A tryptophan in a short loop, with a glycine on one side and an arginine on the other, marks this site on endoribonuclease YbeY from a Chloroflexota bacterium. Around it lie helices rich in charged residues, a second tryptophan and the protein's C-terminal tail.

Target sequence: MEINIVIAPKFARRISHKELRAAATRVLAAETPDVINSLSIVIVGDRAMKNYNRRFHQVNAPTDVLSFASPLHDEYLGDVIISYDTAKENARRAGWRVRDELELLITHGILHLLGYDDATPGAREAMWRRQAEILEQVSANSWS

Starting antibody Fv: VH: EVQLVESGGGLVKPGGSLKLSCAASGFTVDDYGISWVRQTPEKRLEWVAMITPDEDETYYPDSVKGRFTISRDNAKNTLYLQMSSLRSEDTAMYYCARRGFKWGFYYWGQGTLVTVSS VL: DIQMTQSPASQSASLGESVTITCLASQTVNYELAWYQQKPGKSPQLLIYAASVLKDGVPSRFSGSGSGTKFSFKISSLQAEDFVSYYCQQYYSVETTFGGGTKLEIK

Folding the sequences together gives this model.
Amino acid sequence: MEINIVIAPKFARRISHKELRAAATRVLAAETPDVINSLSIVIVGDRAMKNYNRRFHQVNAPTDVLSFASPLHDEYLGDVIISYDTAKENARRAGWRVRDELELLITHGILHLLGYDDATPGAREAMWRRQAEILEQVSANSWS
Amino acid sequence: EVQLVESGGGLVKPGGSLKLSCAASGFTVDDYGISWVRQTPEKRLEWVAMITPDEDETYYPDSVKGRFTISRDNAKNTLYLQMSSLRSEDTAMYYCARRGFKWGFYYWGQGTLVTVSS
Amino acid sequence: DIQMTQSPASQSASLGESVTITCLASQTVNYELAWYQQKPGKSPQLLIYAASVLKDGVPSRFSGSGSGTKFSFKISSLQAEDFVSYYCQQYYSVETTFGGGTKLEIK
Repeated sequence: MEINIVIAPKFARRISHKELRAAATRVLAAETPDVINSLSIVIVGDRAMKNYNRRFHQVNAPTDVLSFASPLHDEYLGDVIISYDTAKENARRAGWRVRDELELLITHGILHLLGYDDATPGAREAMWRRQAEILEQVSANSWS
Repeated sequence: EVQLVESGGGLVKPGGSLKLSCAASGFTVDDYGISWVRQTPEKRLEWVAMITPDEDETYYPDSVKGRFTISRDNAKNTLYLQMSSLRSEDTAMYYCARRGFKWGFYYWGQGTLVTVSS
Repeated sequence: DIQMTQSPASQSASLGESVTITCLASQTVNYELAWYQQKPGKSPQLLIYAASVLKDGVPSRFSGSGSGTKFSFKISSLQAEDFVSYYCQQYYSVETTFGGGTKLEIK
């Protein structure tokens, strides 16, 4: 299993490849997909993200992250594209570290590649619940 | 299991100081955003301090900024709220609470009572 | 500062009835809204986050809905233990704020 990390040069000193890879690995370990050989995590700025969003019409995806599933389905899972600029603003607004926001967006993006969607309220609830479980390590049996 | 236990509350005169503690178990305090939230006698819930994981950035509302200081002691797995220049409106039950990753407060302590009265 | 206006402040109802509590935000908080239950003498307990997602183990008679500035919390088929206090919270901003609370009383 290979996690390809691509960081736009202007962010290269702000972001750890190791941390991004660890975040993606946690999601994949939790979901245990059948046969996955690789995926890519791509960090860009808002200008590049606006271009991707305009060209590809990602359905209801946040402008902070886009997911492009591979049509082959058996070797390459797909691409998760994240705007660093949007992640930084989200983190600043809510008082999180940028790395925490990036981990959330990686989790969200990979779940989309694995077939989760947020097109309906029920599907969105299920996806967000799974995100919370992965990020908070909350057991299904846990009600404190 | 995750637990948060507050202590250090009590009676204090206006203008006085008090230091609250929040002893954590079942998790490492350096890994999570942790907040102090108070509940007034009128039952209003008010956030009063937050410290971020790792980097120790701190946040306060204007009502306590400059008077309250949140801090963390990783060796003791404990958070503190240093309160100074206390006023009668600071009278409340003080809870520490662990932030979920953008999902609100998952875990709360049982609180410690602070009464500011002459 | 995002103000949260919660209504009603108090409500009476009978066992088995349904009740709805609302929170209005002074500006958009997207879906970043939580609902808490507080029993007398206890700390608040999270019931719902992200406006509509039930925390694990929370009974399905609790539900939440809304986005942006208007949010609803509903309890269907009221049980005796539900007659306590409830609060909403926006966490869209680090300067998180709570609604004024709703005390639910049995008729």

HC and LC mark the antibody's heavy and light chains, each numbered sequentially, and residues without either prefix belong to the target. Every structure and binding outcome here is a prediction from a modelled interface, with nothing measured.

In the starting design, HC CDR3 sits against the W96 loop and nearby helices, HC CDR2 faces R97, and the light chain covers R93 and W128. This design is the first reference, and a variant that ranks higher replaces it.

## Variant 1

The edits are HC W to F at position 103, HC Y to K at position 106, LC K to L at position 55 and LC V to P at position 94. The modelled interface deteriorates sharply, and the antibody cannot be placed reliably.

In the reference, HC W103 rests on A132 and E136, HC Y106 meets V138, and LC K55 has no lasting partner. LC V94 lies against A94 and G95 and forms a main-chain hydrogen bond with R93. Proline lacks an amide hydrogen and restricts the backbone, so it could disturb that pairing, though no edit is isolated.

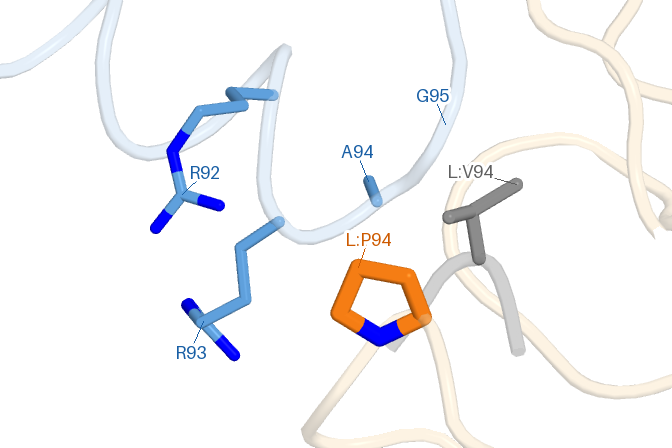
LC V to P at position 94 near target R92, R93, A94 and G95, with the old side chain gray, the new one orange and the target's residues blue. In every panel, a dashed line is a polar contact in that particular model; the description keeps to bonds found in a majority of the models.

## Variant 2

This variant combines HC Y to S at position 32, HC T to D at position 52, LC V to A at position 53 and LC D to S at position 56. It ranks far lower, with no dependable binding geometry.

HC Y32 and HC T52 only graze E136 and G95, while LC D56 touches A140 and sits near the like-charged E133. LC V53 fits against E125, W128 and R129, so shrinking it may remove useful packing.

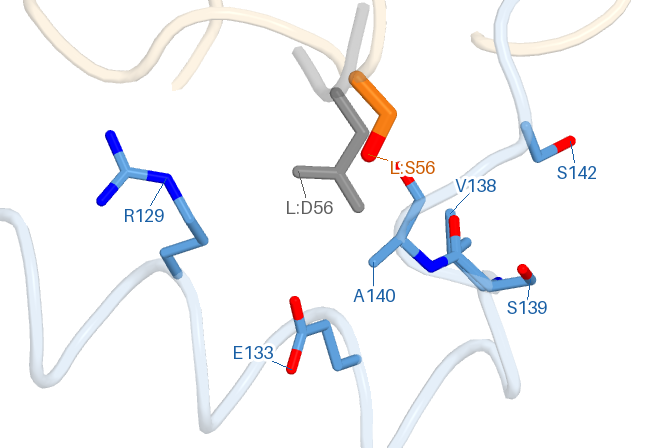
LC D to S at position 56, laid onto the reference pose near target R129, E133 and A140.

## Variant 3

HC R to T at position 99 and HC K to R at position 102 come with LC Y to K at position 31 and LC S to N at position 93. Together they are predicted to weaken binding greatly, leaving the placement uncertain.

In the reference, HC R99 hydrogen bonds to the backbone of A94 and G95 and leans on W96, a reach threonine probably cannot match. HC K102 lies against W96 and L104 and pairs with E101, where arginine would keep the charge but add bulk. LC Y31 covers R124 and W128, and lysine there could repel R124. LC S93 is peripheral.

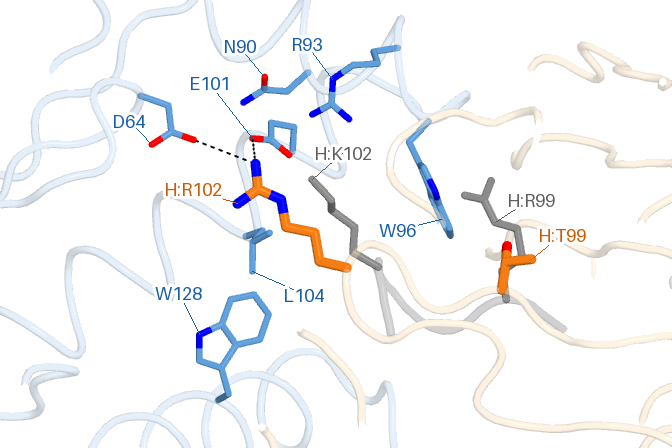
HC K to R at position 102 and HC R to T at position 99, with target R93, W96, E101 and L104.

## Variant 4

With LC S to K at position 52 and LC D to I at position 56, the design is expected to be a much weaker binder, and no trustworthy pose emerges.

LC S52 only brushes E125, which lysine might complement, and isoleucine would remove the like-charge pairing of LC D56 with E133. The contacts do not explain this result.

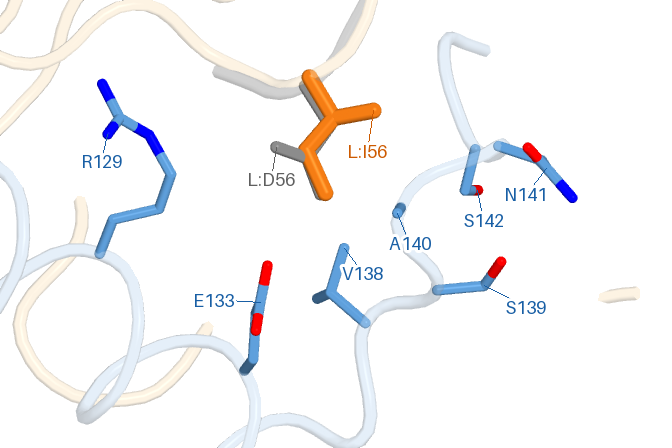
LC D to I at position 56, laid onto the reference pose near target E133, V138 and A140.

## Variant 5

Here the edits are HC Y to H at position 32, HC D to E at position 54, LC Y to W at position 92 and LC S to N at position 93. The modelled interface improves, and all four carry forward in the new reference.

HC E54 keeps the salt bridges to target R97 and R99, though not the aspartate's packing against R97. LC W92 keeps both the backbone hydrogen bond and the side-chain contact with R93. HC H32 and LC N93 stay marginal. Elsewhere, LC D56 gains W143 and HC F101 loses L135. A longer acid or a broader ring may suit these arginines, but the credit cannot be divided.

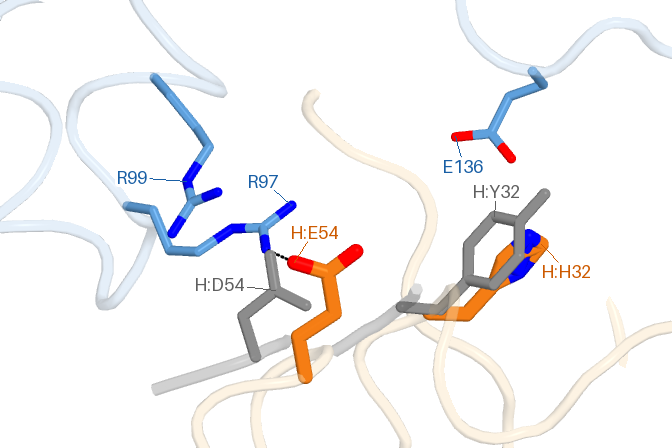
HC D to E at position 54 and HC Y to H at position 32, with target R97, R99 and E136.

## Variant 6

HC P to R at position 53 and HC E to M at position 55 leave predicted binding about the same, so neither is kept.

Like the proline, HC R53 lies against R97. It adds a salt bridge to D100 but also puts positive charge beside R97, and these effects may cancel. HC position 55 goes from no lasting contact to a glancing one with R97.

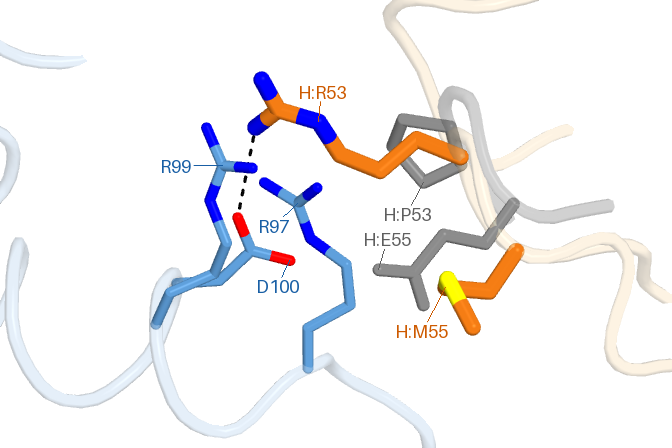
HC P to R at position 53 and HC E to M at position 55, with target R97, R99 and D100.

## Variant 7

The pair HC F to L at position 101 and LC Y to Q at position 31 ranks lower than the reference.

Leucine retains the phenylalanine's contacts with W96, D100 and L104 but loses E101. LC Q31 hydrogen bonds to R124, giving up the tyrosine's packing against R124 and W128. LC S52 also loses a hydrogen bond to E125, and LC V53 leaves R129. HC E54 and HC K102 gain some packing, apparently too little to make up for the lost rings.

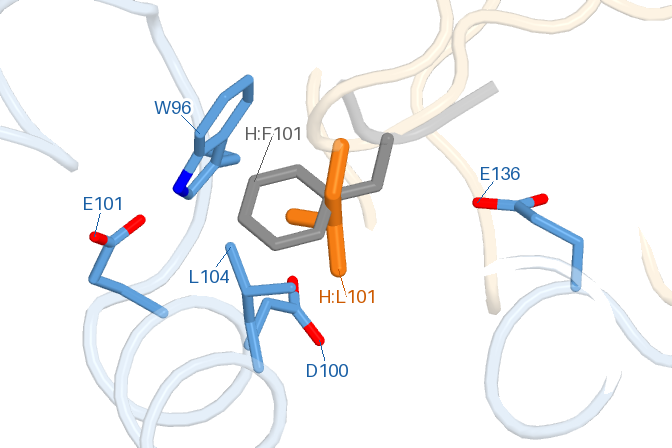
HC F to L at position 101, with target W96, D100, E101 and L104.

## Variant 8

HC R to I at position 99 joins LC Y to E at position 31, LC W to D at position 92 and LC N to W at position 93. Predicted binding falls steeply, and the model settles on no reliable arrangement.

An isoleucine side chain cannot make HC R99's hydrogen bonds to A94 and G95. The new acids might seem to suit R124 and R93, but they replace rings that cover those arginines, while tryptophan adds bulk at a marginal position. Any of these could contribute.

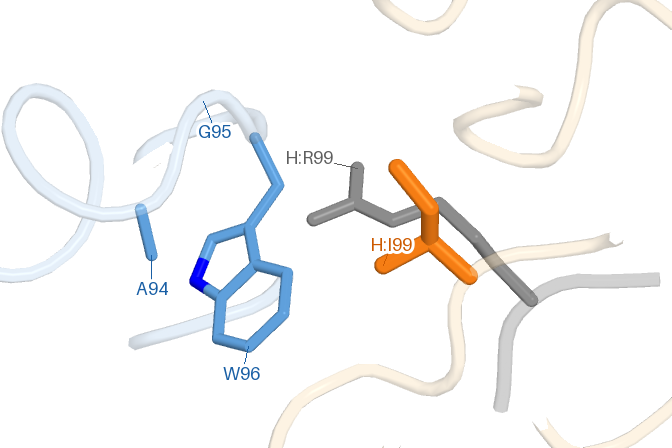
HC R to I at position 99, with target A94, G95 and W96.

## Variant 9

HC D to S at position 31 with HC W to M at position 103 is predicted to strengthen binding. This becomes the reference.

HC position 31 has no persistent contact before or after. HC W103 touches A132, L135 and E136 and hydrogen bonds to E136, whereas methionine keeps only A132. LC D56 also loses W143. The thinner contacts do not explain the gain, although a flexible side chain or one less negative charge might ease the fit.

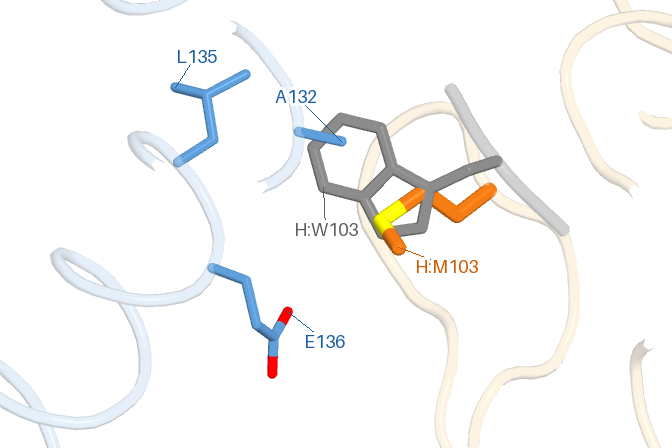
HC W to M at position 103, with target A132, L135 and E136.

## Variant 10

After HC Y to I at position 59 and LC N to L at position 93, the design ranks about level with the reference, which stays.

Isoleucine gives up the tyrosine's faint touch on G95. Leucine settles against R93, where asparagine only skims R93 and A94. Both positions seem fairly tolerant, unless their effects offset each other.

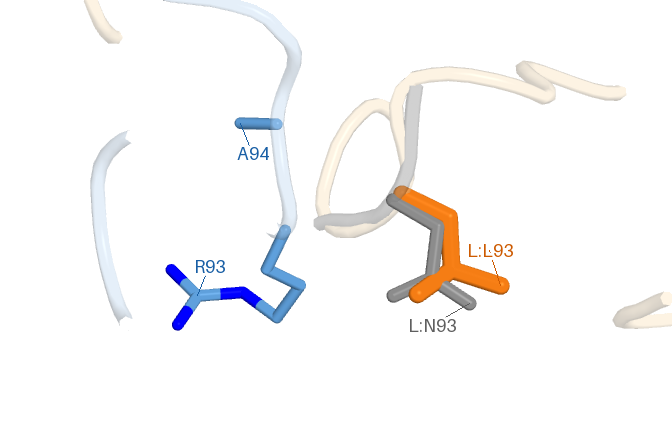
LC N to L at position 93, with target R93 and A94.

## Variant 11

The edits HC E to L at position 54 and HC R to L at position 98 are predicted to weaken binding.

HC E54's salt bridges to target R97 and R99 give way to a light touch on R97. HC R98's bridge to E136 is replaced by a marginal contact with V138. The antibody shifts, gaining Q137 but losing packing at G95, R97 and A132, and LC D56 approaches E133. Lost charge pairing is the likely cause, at either position or both.

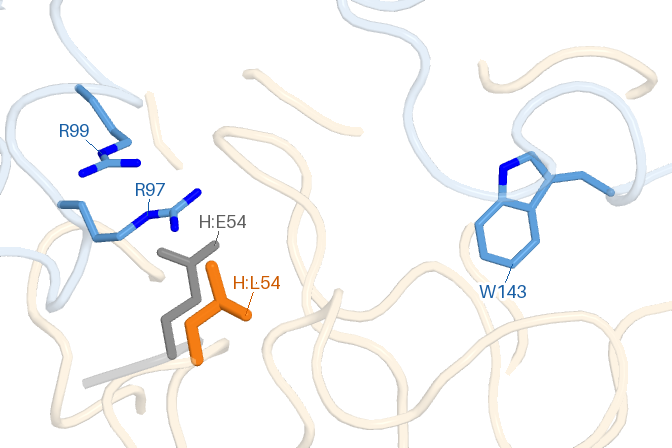
HC E to L at position 54, with target R97, R99 and W143.

## Variant 12

With LC Y to D at position 31 and LC V to D at position 94, the design ranks far lower and adopts a different pose.

LC D31 finds no lasting partner in place of the tyrosine's R124 and W128. LC D94 forms a salt bridge with R92, but the valine's main-chain bond to R93 and its fit against A94 and G95 are gone. These spots appear to need close packing more than opposite charge.

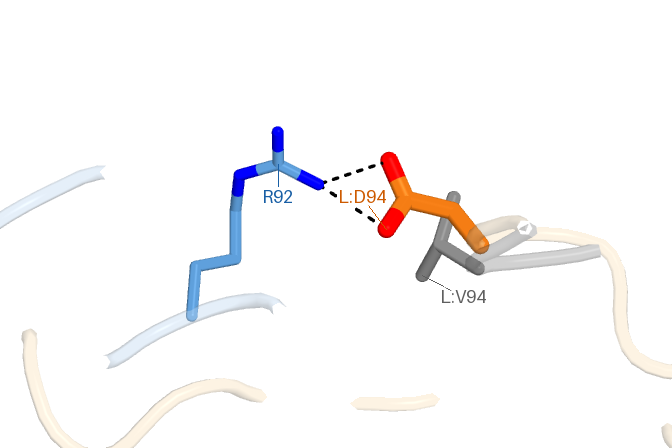
LC V to D at position 94 beside target R92, with the old binder laid onto the new pose.

## Variant 13

HC Y to R at position 59 plus LC V to G at position 53 gives what is expected to be a weaker binder.

HC R59 makes no stable contact, so the faint touch on G95 goes. Glycine merely grazes E125, where valine fills the space against E125, W128 and R129. Since variant 10 loses HC Y59 without evident cost, the missing valine is the likelier cause.

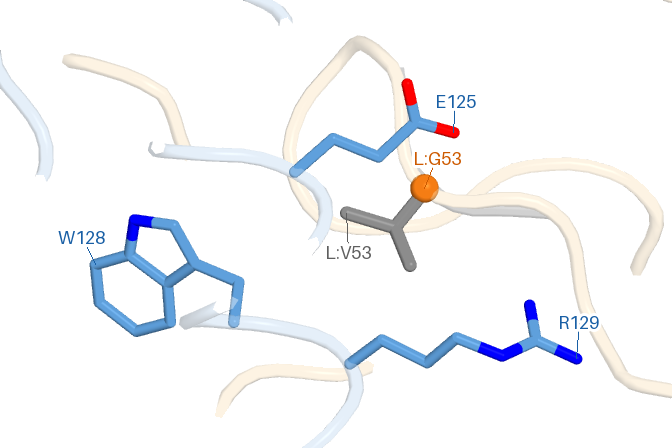
LC V to G at position 53, with target E125, W128 and R129.

## Variant 14

This variant carries HC P to S at position 53 and HC Y to K at position 106. It ranks higher and takes over as the reference.

HC K106 forms a salt bridge with E136, where the tyrosine has no regular partner in the preceding reference. HC S53 trades proline's packing against R97 for light contacts with R97 and the tail, S142 to S144. The backbone of HC S31 now hydrogen bonds to S142, and both HC S31 and HC G33 pair with the main chain of W143. HC M50 loses G95 and HC M103 loses A132, while HC K102 moves away from the like-charged R93.

Removing proline may make room for the tail, though the new salt bridge could matter as much. The same lysine appears in variant 1, so its effect there may be masked by the other edits.

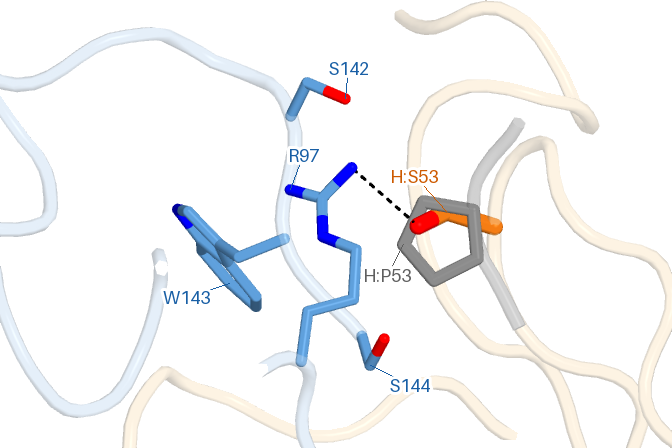
HC P to S at position 53, with target R97, S142, W143 and S144.

## Variant 15

On making HC R to Q at position 99 and LC W to Y at position 92, the modelled interface deteriorates greatly.

HC Q99 still touches W96 but loses the arginine's hydrogen bonds to the backbone of A94, G95 and S144. The tail's bonds to HC S31 and HC G33 also disappear, while HC H32 gains one to S139. LC Y92, the starting residue, keeps the tryptophan's contacts with R93, which points to the arginine as the main loss.

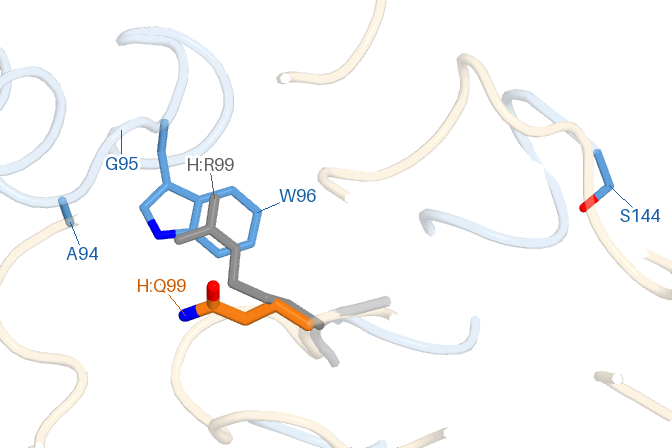
HC R to Q at position 99, with target A94, G95, W96 and S144.

## Variant 16

HC R to H at position 99 and LC A to F at position 50 are predicted to weaken binding severely.

HC H99 holds none of the arginine's contacts, while LC F50 meets W128 as alanine does. HC S31 loses its bonds to the tail, and HC H32 moves from W143 to S139. HC R98 regains a salt bridge to E136, evidently without compensating. Histidine probably lacks the reach needed here, although crowding by phenylalanine cannot be excluded.

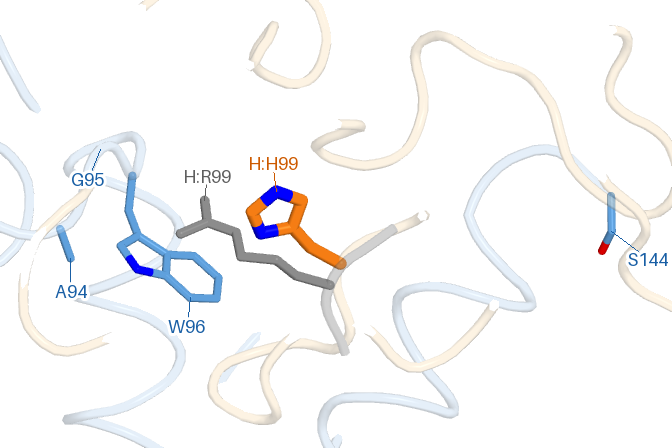
HC R to H at position 99, with target A94, G95, W96 and S144.

## The best design and what the target wants

Variant 14 is the best overall, ranking far above the start with a confidently modelled interface. It accumulates the edits of variants 5, 9 and 14: HC S31, H32, S53, E54, M103 and K106, and LC W92 and N93.

Its sequence: VH: EVQLVESGGGLVKPGGSLKLSCAASGFTVDSHGISWVRQTPEKRLEWVAMITSEEDETYYPDSVKGRFTISRDNAKNTLYLQMSSLRSEDTAMYYCARRGFKMGFKYWGQGTLVTVSS VL: DIQMTQSPASQSASLGESVTITCLASQTVNYELAWYQQKPGKSPQLLIYAASVLKDGVPSRFSGSGSGTKFSFKISSLQAEDFVSYYCQQYWNVETTFGGGTKLEIK

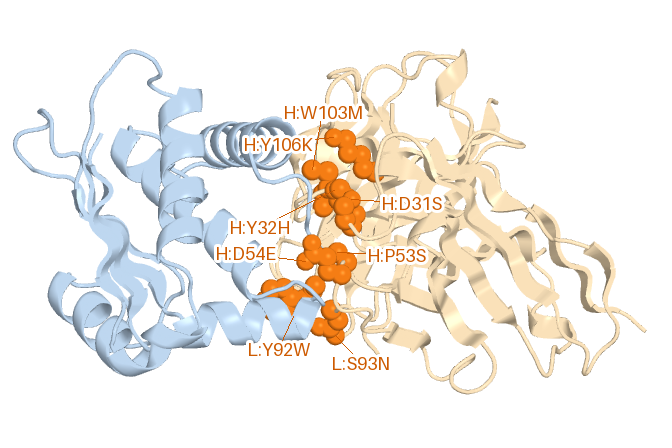
The whole final complex, with the target pale blue, the binder pale orange and the side chains that differ from the start as orange spheres.

The predictions favor arginine at HC position 99, lying against W96 and donating hydrogen bonds to the target's backbone. Every variant that replaces it ranks far lower, though always alongside other edits. Nearby, they favor an aromatic HC F101 against D100, L104, L135 and W143, and HC K102 pairing with E101.

At the edges, they favor an acid at HC position 54 for target R97 and R99, and a base such as HC K106 for E136. Serine at HC position 53 accompanies backbone pairing between HC CDR1 and the tail, and flexible methionine serves at HC position 103.

On the light chain, the modelled interface prefers rings at positions 31 and 92, covering R124, W128 and R93, and compact hydrophobic valines at positions 53 and 94. Avoid trading these packing residues for charges, cutting LC V53 down, or removing the flanking salt bridges together. HC position 59 and LC position 93 appear to offer the most freedom.